# Mutating a nanobody against a conserved Sulfolobus protein

The target is a conserved protein from *Sulfolobus acidocaldarius*, or possibly one domain of it. The site consists mostly of loops, with a few strand residues.

Target sequence: MRLFKLEKKQNQLEIINNTPKKVLLRRVALSYEVTTFGYEMERVPKLITEEVSLEKEVEPEKSIRIPLKLDTLKRVSIVYRAEDSDITLREDIDL

Starting nanobody (VHH): QVQLVESGGGLVQAGGSLRLSCAASGFTVSISSMYWYRQAPGKEREWVAAILRKGGKTRYADSVKGRFTISRDNAKNTVYLQMNSLKPEDTAVYYCNVWKIYRDARLKFYWGQGTQVTVSA

The two are predicted to dock like this:
Amino acid sequence: MRLFKLEKKQNQLEIINNTPKKVLLRRVALSYEVTTFGYEMERVPKLITEEVSLEKEVEPEKSIRIPLKLDTLKRVSIVYRAEDSDITLREDIDL
Amino acid sequence: QVQLVESGGGLVQAGGSLRLSCAASGFTVSISSMYWYRQAPGKEREWVAAILRKGGKTRYADSVKGRFTISRDNAKNTVYLQMNSLKPEDTAVYYCNVWKIYRDARLKFYWGQGTQVTVSA
Repeated sequence: MRLFKLEKKQNQLEIINNTPKKVLLRRVALSYEVTTFGYEMERVPKLITEEVSLEKEVEPEKSIRIPLKLDTLKRVSIVYRAEDSDITLREDIDL
Repeated sequence: QVQLVESGGGLVQAGGSLRLSCAASGFTVSISSMYWYRQAPGKEREWVAAILRKGGKTRYADSVKGRFTISRDNAKNTVYLQMNSLKPEDTAVYYCNVWKIYRDARLKFYWGQGTQVTVSA
């Protein structure tokens, strides 16, 4: 069961709180796949990661939107804290 | 061992009521946040209601607000879901759930086996 649902629209990522808890989204790491070329001109995929500081509270069933730099998003890591805990958690989502 | 056992499901006509029970063992309900989820055929499991450990604050998914009430009986270590004004779209398997967050930042979910609720037109 996914704690956060992700939707891509118009170069934005919507992160939906799919939990019954209010969460503090502290930051996200967005990993994009880009194509590079090796020494023999072979295609070599690589990941480029952007960190986005948020510090935003999101109620159950509500969301935030953040801009995407590329349309090749492959992975999102969400760092958050749930309202009834003092422990920071991380949710990793592969697309 | 953490164990959750749901009961109280059944077949009911639209507009009717049911009360679900979740008997818990291996942990104390009164100091835990407890949840009801449901899963309709072909759909993802979705949360329905919550009762938080601190202050007993309750929350409900928009689709059930005003119709469903979560509660707990600490002496029986049991959580309830009172479902009123039932609609065919409430048909699902209902699951009781608890979250365990460990100090090393691990999160573990515990689920019951579920109880079927079927609402006929």

Every structure and binding outcome described here comes from computation, not experiment. Numbering runs sequentially along each chain and follows no antibody scheme.

The target offers nonpolar side chains (M1, L3, I87, L89), a loop containing T19, P20 and K21, and acidic loops bearing E59, E61, E83, D84 and D86. The nanobody meets them with its framework and its three binding loops, CDR1 to CDR3. Each round mutates the baseline, meaning the best design so far.

## Round 1: Y35K and Y102F

Together, Y35K and Y102F are predicted to diminish binding greatly. In the baseline, Y35 of CDR1 rests against the target's P20 and K21 and hydrogen-bonds to K21, while Y102 of CDR3 only grazes target I87. The variant cannot be placed reliably. A lysine beside target K21 may be repelled, though neither mutation is tested alone.

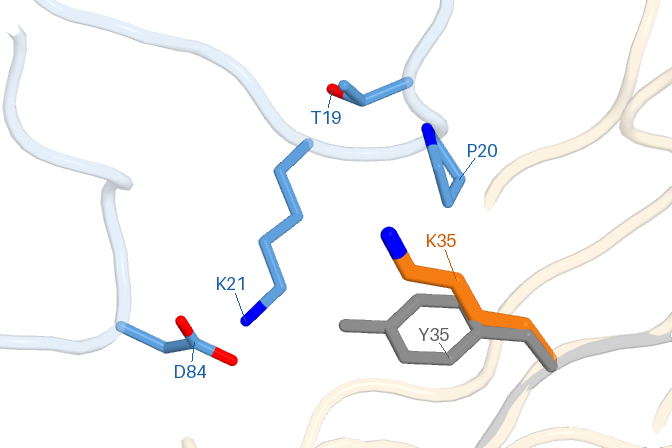
Y35K laid onto the baseline pose, with the old side chain gray, the new one orange, and target T19, P20, K21 and D84 blue. In every panel, a dashed line is a polar contact in that particular model; the text counts only contacts that most of the models share.

## Round 2: A105P and L107F

With A105P and L107F in CDR3, the nanobody is predicted to bind far worse. Its A105 lightly brushes target I87, T88 and L89, and its L107 leans on L89. No dependable complex emerges after the change. Proline could restrict the loop, or phenylalanine could crowd it.

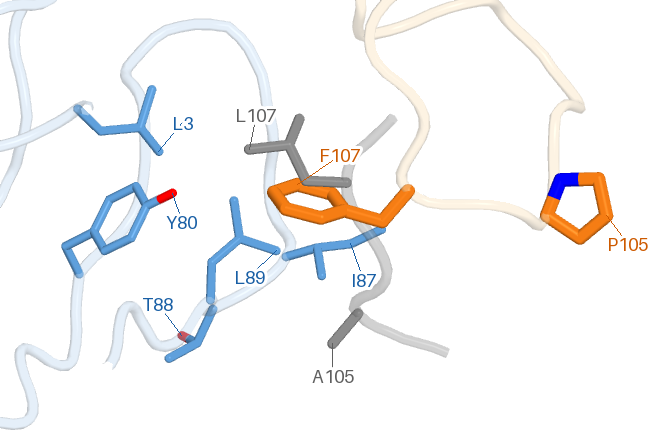
A105P and L107F overlaid on the baseline pose, near target L3, Y80, I87, T88 and L89.

## Round 3: Y35L

The predicted effect of Y35L is strongly negative. Leucine is nonpolar but cannot reproduce tyrosine's hydrogen bond to target K21, and the nanobody's position becomes uncertain. Hydrophobicity alone seems insufficient here.

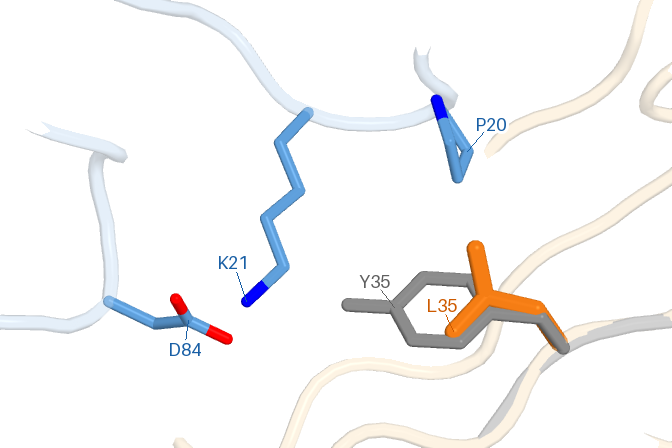
Y35L superimposed on the baseline pose beside target P20, K21 and D84.

## Round 4: Y35D

The modelled interface deteriorates sharply with Y35D. Aspartate might in principle pair with target K21, but no convincing arrangement results. It is probably too short to cover target P20 as tyrosine does, and nearby target D84 may repel it.

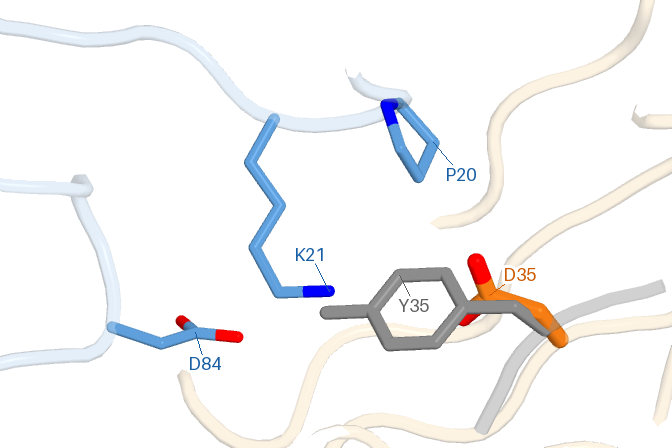
Y35D with target P20, K21 and D84.

## Round 5: R59D

R59D, in CDR2, is predicted to bind much worse. The arginine hydrogen-bonds to the target's P20 backbone, lies against its P60 and forms a salt bridge with its E83. Aspartate shortens the side chain and reverses its charge beside an acidic surface, which may explain why the variant has no clear placement.

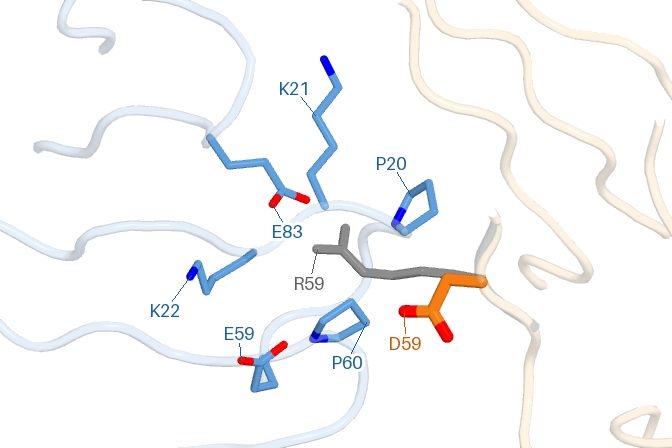
R59D laid onto the baseline pose, among target P20, E59, P60 and E83.

## Round 6: I101V and F109M

The CDR3 pair I101V and F109M is predicted to boost binding. Each position touches less: V101 keeps target L89 but gives up I87, and M109 keeps target M1 but gives up L3.

Elsewhere, the nanobody's Y35 gains a hydrogen bond to target D84, while its A50 and L52 settle against target P20 and E83, respectively. Its R59 loses the bond to the target's P20 backbone, and its W111 leaves target M1. Smaller CDR3 side chains may let the whole nanobody sit differently. Both mutations enter the baseline, their contributions unresolved.

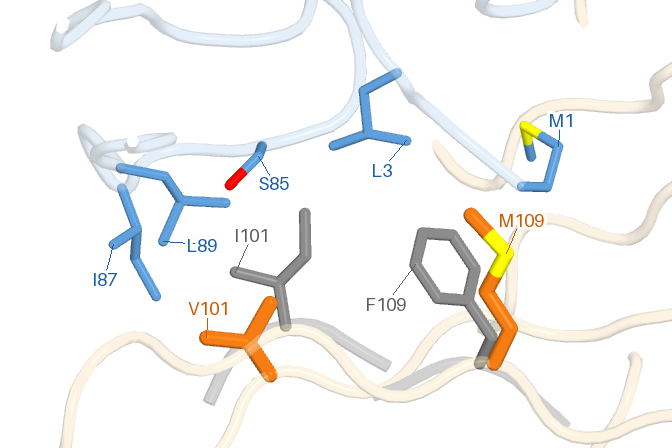
I101V and F109M with target M1, L3, S85, I87 and L89.

## Round 7: K54R and M109I

With K54R and M109I, the modelled interface improves. In CDR2, R54 preserves lysine's contact with target D84 and salt bridge to D86, and also reaches target S85, perhaps through its broader charged tip. I109 only skims target M1 and L3, whereas methionine lay against M1. The nanobody's W111 returns to target M1, and its A50 leaves target P20. Both mutations are carried forward and share the credit.

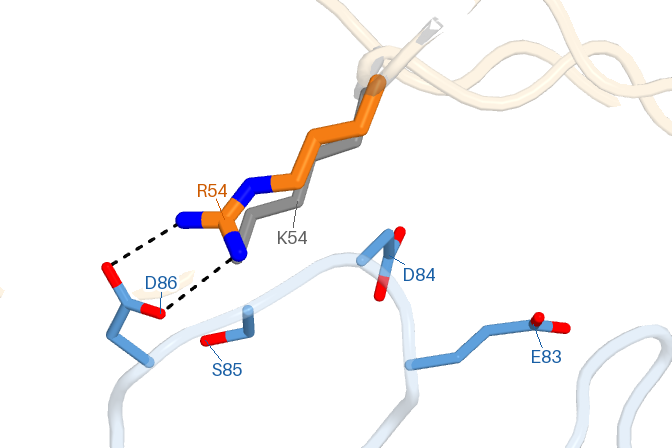
K54R beside target E83, D84, S85 and D86.

## Round 8: Y35K and V101D

Combining Y35K with V101D has a strongly negative predicted effect. Baseline Y35 now hydrogen-bonds to target K21 and D84, and V101 sits against target I87 and L89. The variant yields no trustworthy pose. Either new charge could be costly, since burying a charge strips away its water.

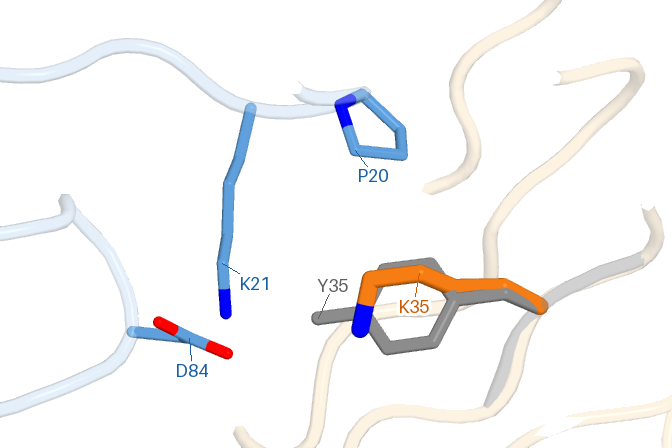
Y35K overlaid on the baseline pose near target P20, K21 and D84.

## Round 9: T58I

T58I is predicted to bind better and joins the baseline. Neither threonine nor isoleucine at this CDR2 position touches the target consistently, although nanobody A50 regains contact with target P20. The effect may be indirect, and the contacts do not establish its cause.

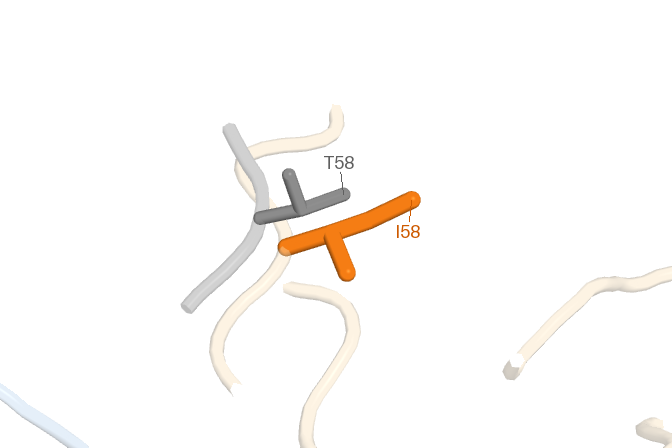
T58I, with no target residue close enough to draw.

## Round 10: Y102W

Y102W is predicted to diminish binding. Tyrosine grazes target I87, while the larger tryptophan finds no steady partner. Framework E44 gains a salt bridge to target K5, and nanobody R54 loses target S85. These shifts do not clearly explain the decline.

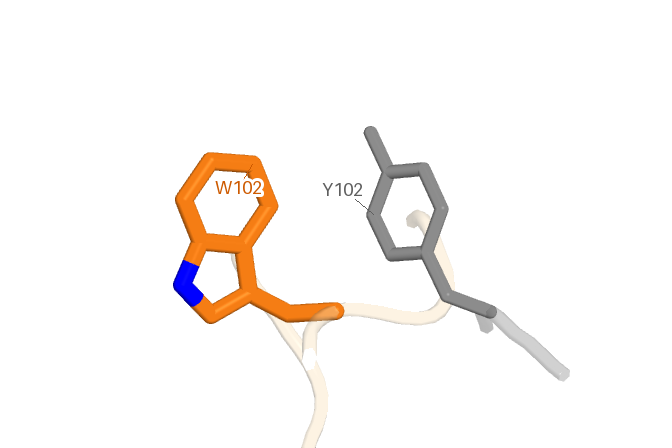
Y102W, with the old nanobody laid onto the new pose and no target residue near enough to draw.

## Round 11: L52R and W99Y

The variant carrying L52R and W99Y is predicted to bind far worse. In the baseline, L52 of CDR2 touches target K21 and E83, and W99 of CDR3 spans target M1, L3, T19 and K21. The new complex is too uncertain to interpret. Tyrosine may cover that patch less fully, or arginine may sit poorly beside target K21.

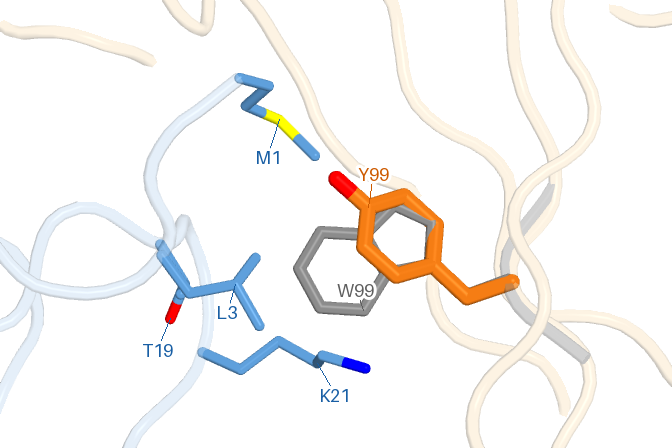
W99Y superimposed on the baseline pose with target M1, L3, T19 and K21.

## Round 12: Y35W and Y102F

Under Y35W and Y102F, the modelled interface deteriorates greatly. W35 still covers target P20 and K21 but makes neither of tyrosine's hydrogen bonds, while F102 brushes target I87 as before. Nanobody R54 loses target S85, and R59 loses its salt bridge to target E59 and its contact with P60. An aromatic ring alone may be inadequate at position 35, though Y102F could contribute.

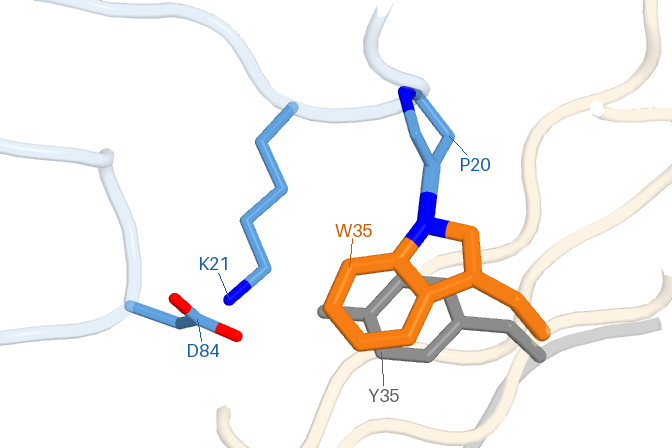
Y35W against target P20, K21 and D84.

## Round 13: Y35Q

For Y35Q, the predicted effect is negative. Glutamine makes only glancing contact with target P20 and K21, without tyrosine's hydrogen bonds. The nanobody also loses W47's hydrogen bond to target E61 and R59's salt bridge to target E59, and its D62 approaches the like-charged E61. The setback is milder than with leucine or aspartate on the starting design, so a neutral polar group may be more tolerable here.

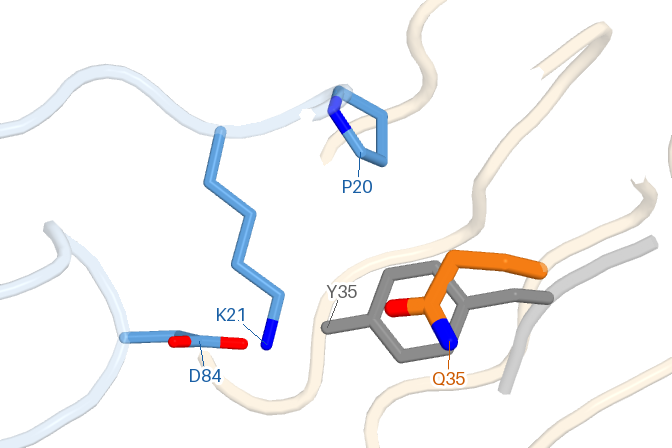
Y35Q near target P20, K21 and D84.

## Round 14: W99D and I109F

W99D with I109F is predicted to diminish binding severely. Nanobody W99 covers target M1, L3, T19 and K21, while I109 scarcely reaches the first two. The variant has no reliable placement. Putting a small acid on this largely nonpolar patch is a plausible cause, but its effect is not isolated.

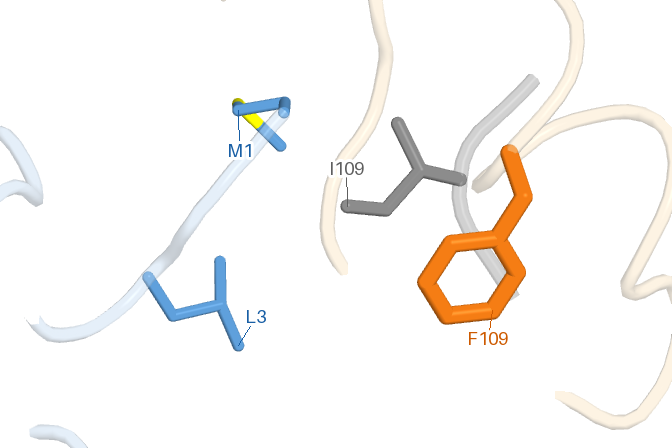
I109F laid onto the baseline pose beside target M1 and L3.

## Round 15: Y35Q and R53H

Pairing Y35Q with R53H gives a design predicted to bind much worse. Q35 again only skims target P20 and K21. In CDR2, H53 touches target D84 but lacks arginine's hydrogen bond to that residue's backbone, and neighbouring R54 loses target S85. Because Y35Q alone costs less on the same baseline, R53H appears to add harm, possibly through the missing bond.

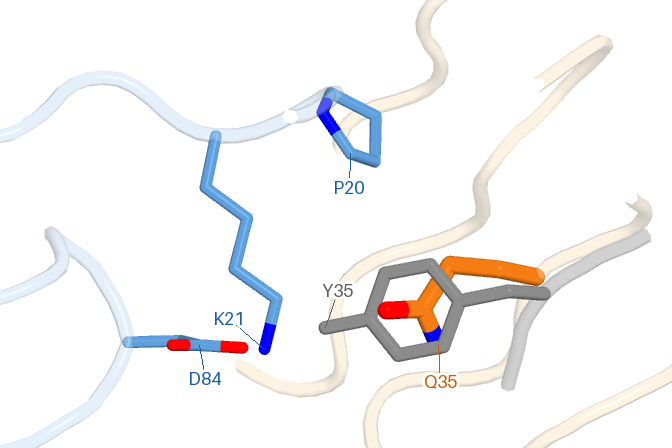
Y35Q alongside target P20, K21 and D84.

## Round 16: S33E and R59E

The predicted effect of S33E plus R59E is heavily negative. S33 of CDR1 hydrogen-bonds to target D84. Nanobody R59 forms salt bridges with target E59 and E83 and also engages target P20 and P60. Both new glutamates would face acids, so repulsion may explain why no credible complex emerges.

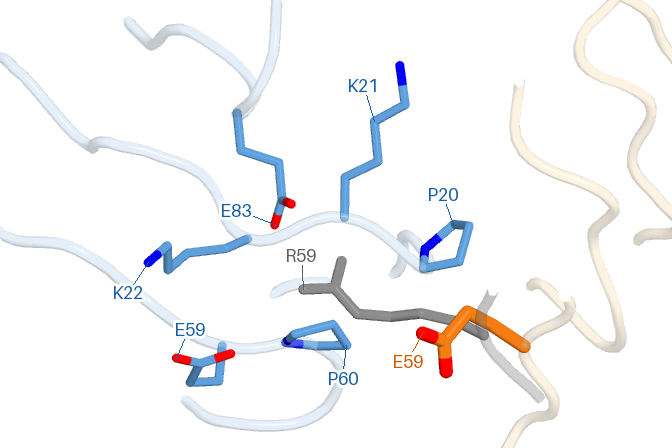
The nanobody's R59E among target P20, E59, P60 and E83.

## Round 17: R53K and R59Q

With R53K and R59Q, the modelled interface deteriorates steeply, and the pose is uncertain. Lysine keeps position 53 positive but may miss the bond to the target's D84 backbone. Neutral glutamine cannot replace the salt bridges to target E59 and E83. Either change could be responsible.

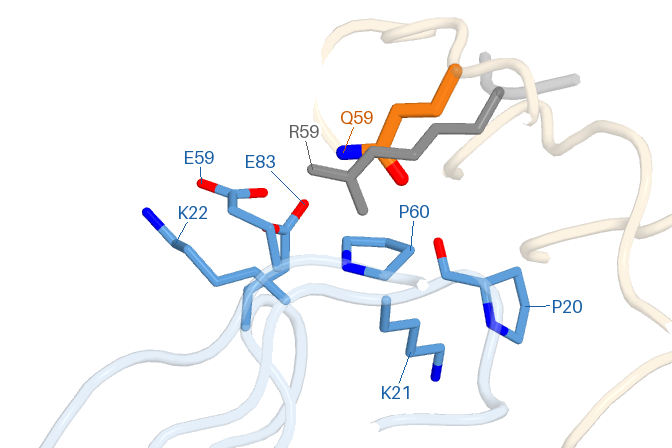
R59Q with target P20, E59, P60 and E83.

## Round 18: L52A

L52A is predicted to bind far worse. Leucine nestles against target K21 and E83, and with alanine the nanobody finds no dependable position. Charged side chains have nonpolar stems, and a methyl group is probably too small to fill the space beside them.

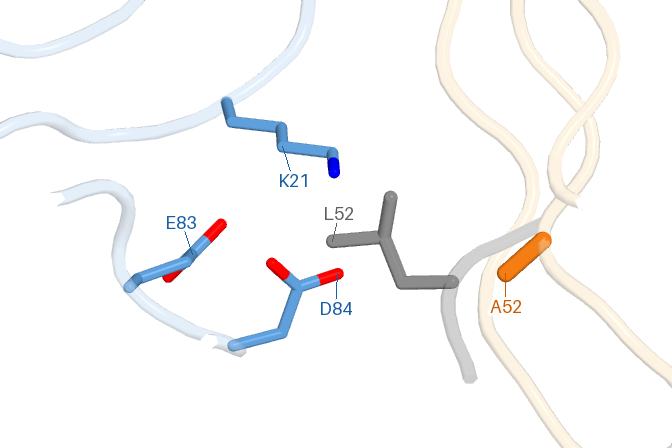
L52A beside target K21, E83 and D84.

## The resulting design

The best design is the baseline from round 9, carrying K54R, T58I, I101V and F109I (by way of methionine). It is predicted to bind far better than the start, and its interface is modelled with confidence.

Final sequence: QVQLVESGGGLVQAGGSLRLSCAASGFTVSISSMYWYRQAPGKEREWVAAILRRGGKIRYADSVKGRFTISRDNAKNTVYLQMNSLKPEDTAVYYCNVWKVYRDARLKIYWGQGTQVTVSA

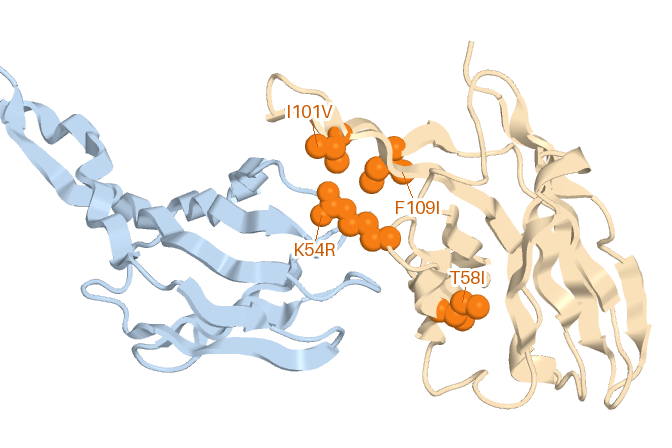
The final complex, with the target pale blue, the nanobody pale orange and side chains that differ from the start as orange spheres.

## What this target wants from a binder

At the target's T19 to K21 loop, the predictions favor large aromatic side chains. Nanobody Y35 combines packing with hydrogen bonds to target K21 and D84, and every variant replacing it fares worse. Nanobody W99 links this loop to target M1 and L3, although it is only mutated in pairs. Position 52 appears to need nonpolar bulk like leucine's.

Facing the target's acidic loops, the predictions favor positive charges and hydrogen-bond donors: the nanobody's R53, R54 and R59, supported by its S33 and K57.

At the target's nonpolar patches, the favored design uses modest aliphatic side chains in CDR3 (V101, L107, I109). Framework Y37 and W111 cover target M1, and framework W47 meets target T19, P20 and E61. Isoleucine is also preferred at nanobody position 58, despite having no steady contact.

The predictions argue against placing acids opposite the acidic loops, putting charges in the packing positions, trimming nanobody L52 to alanine or enlarging its Y102 to tryptophan.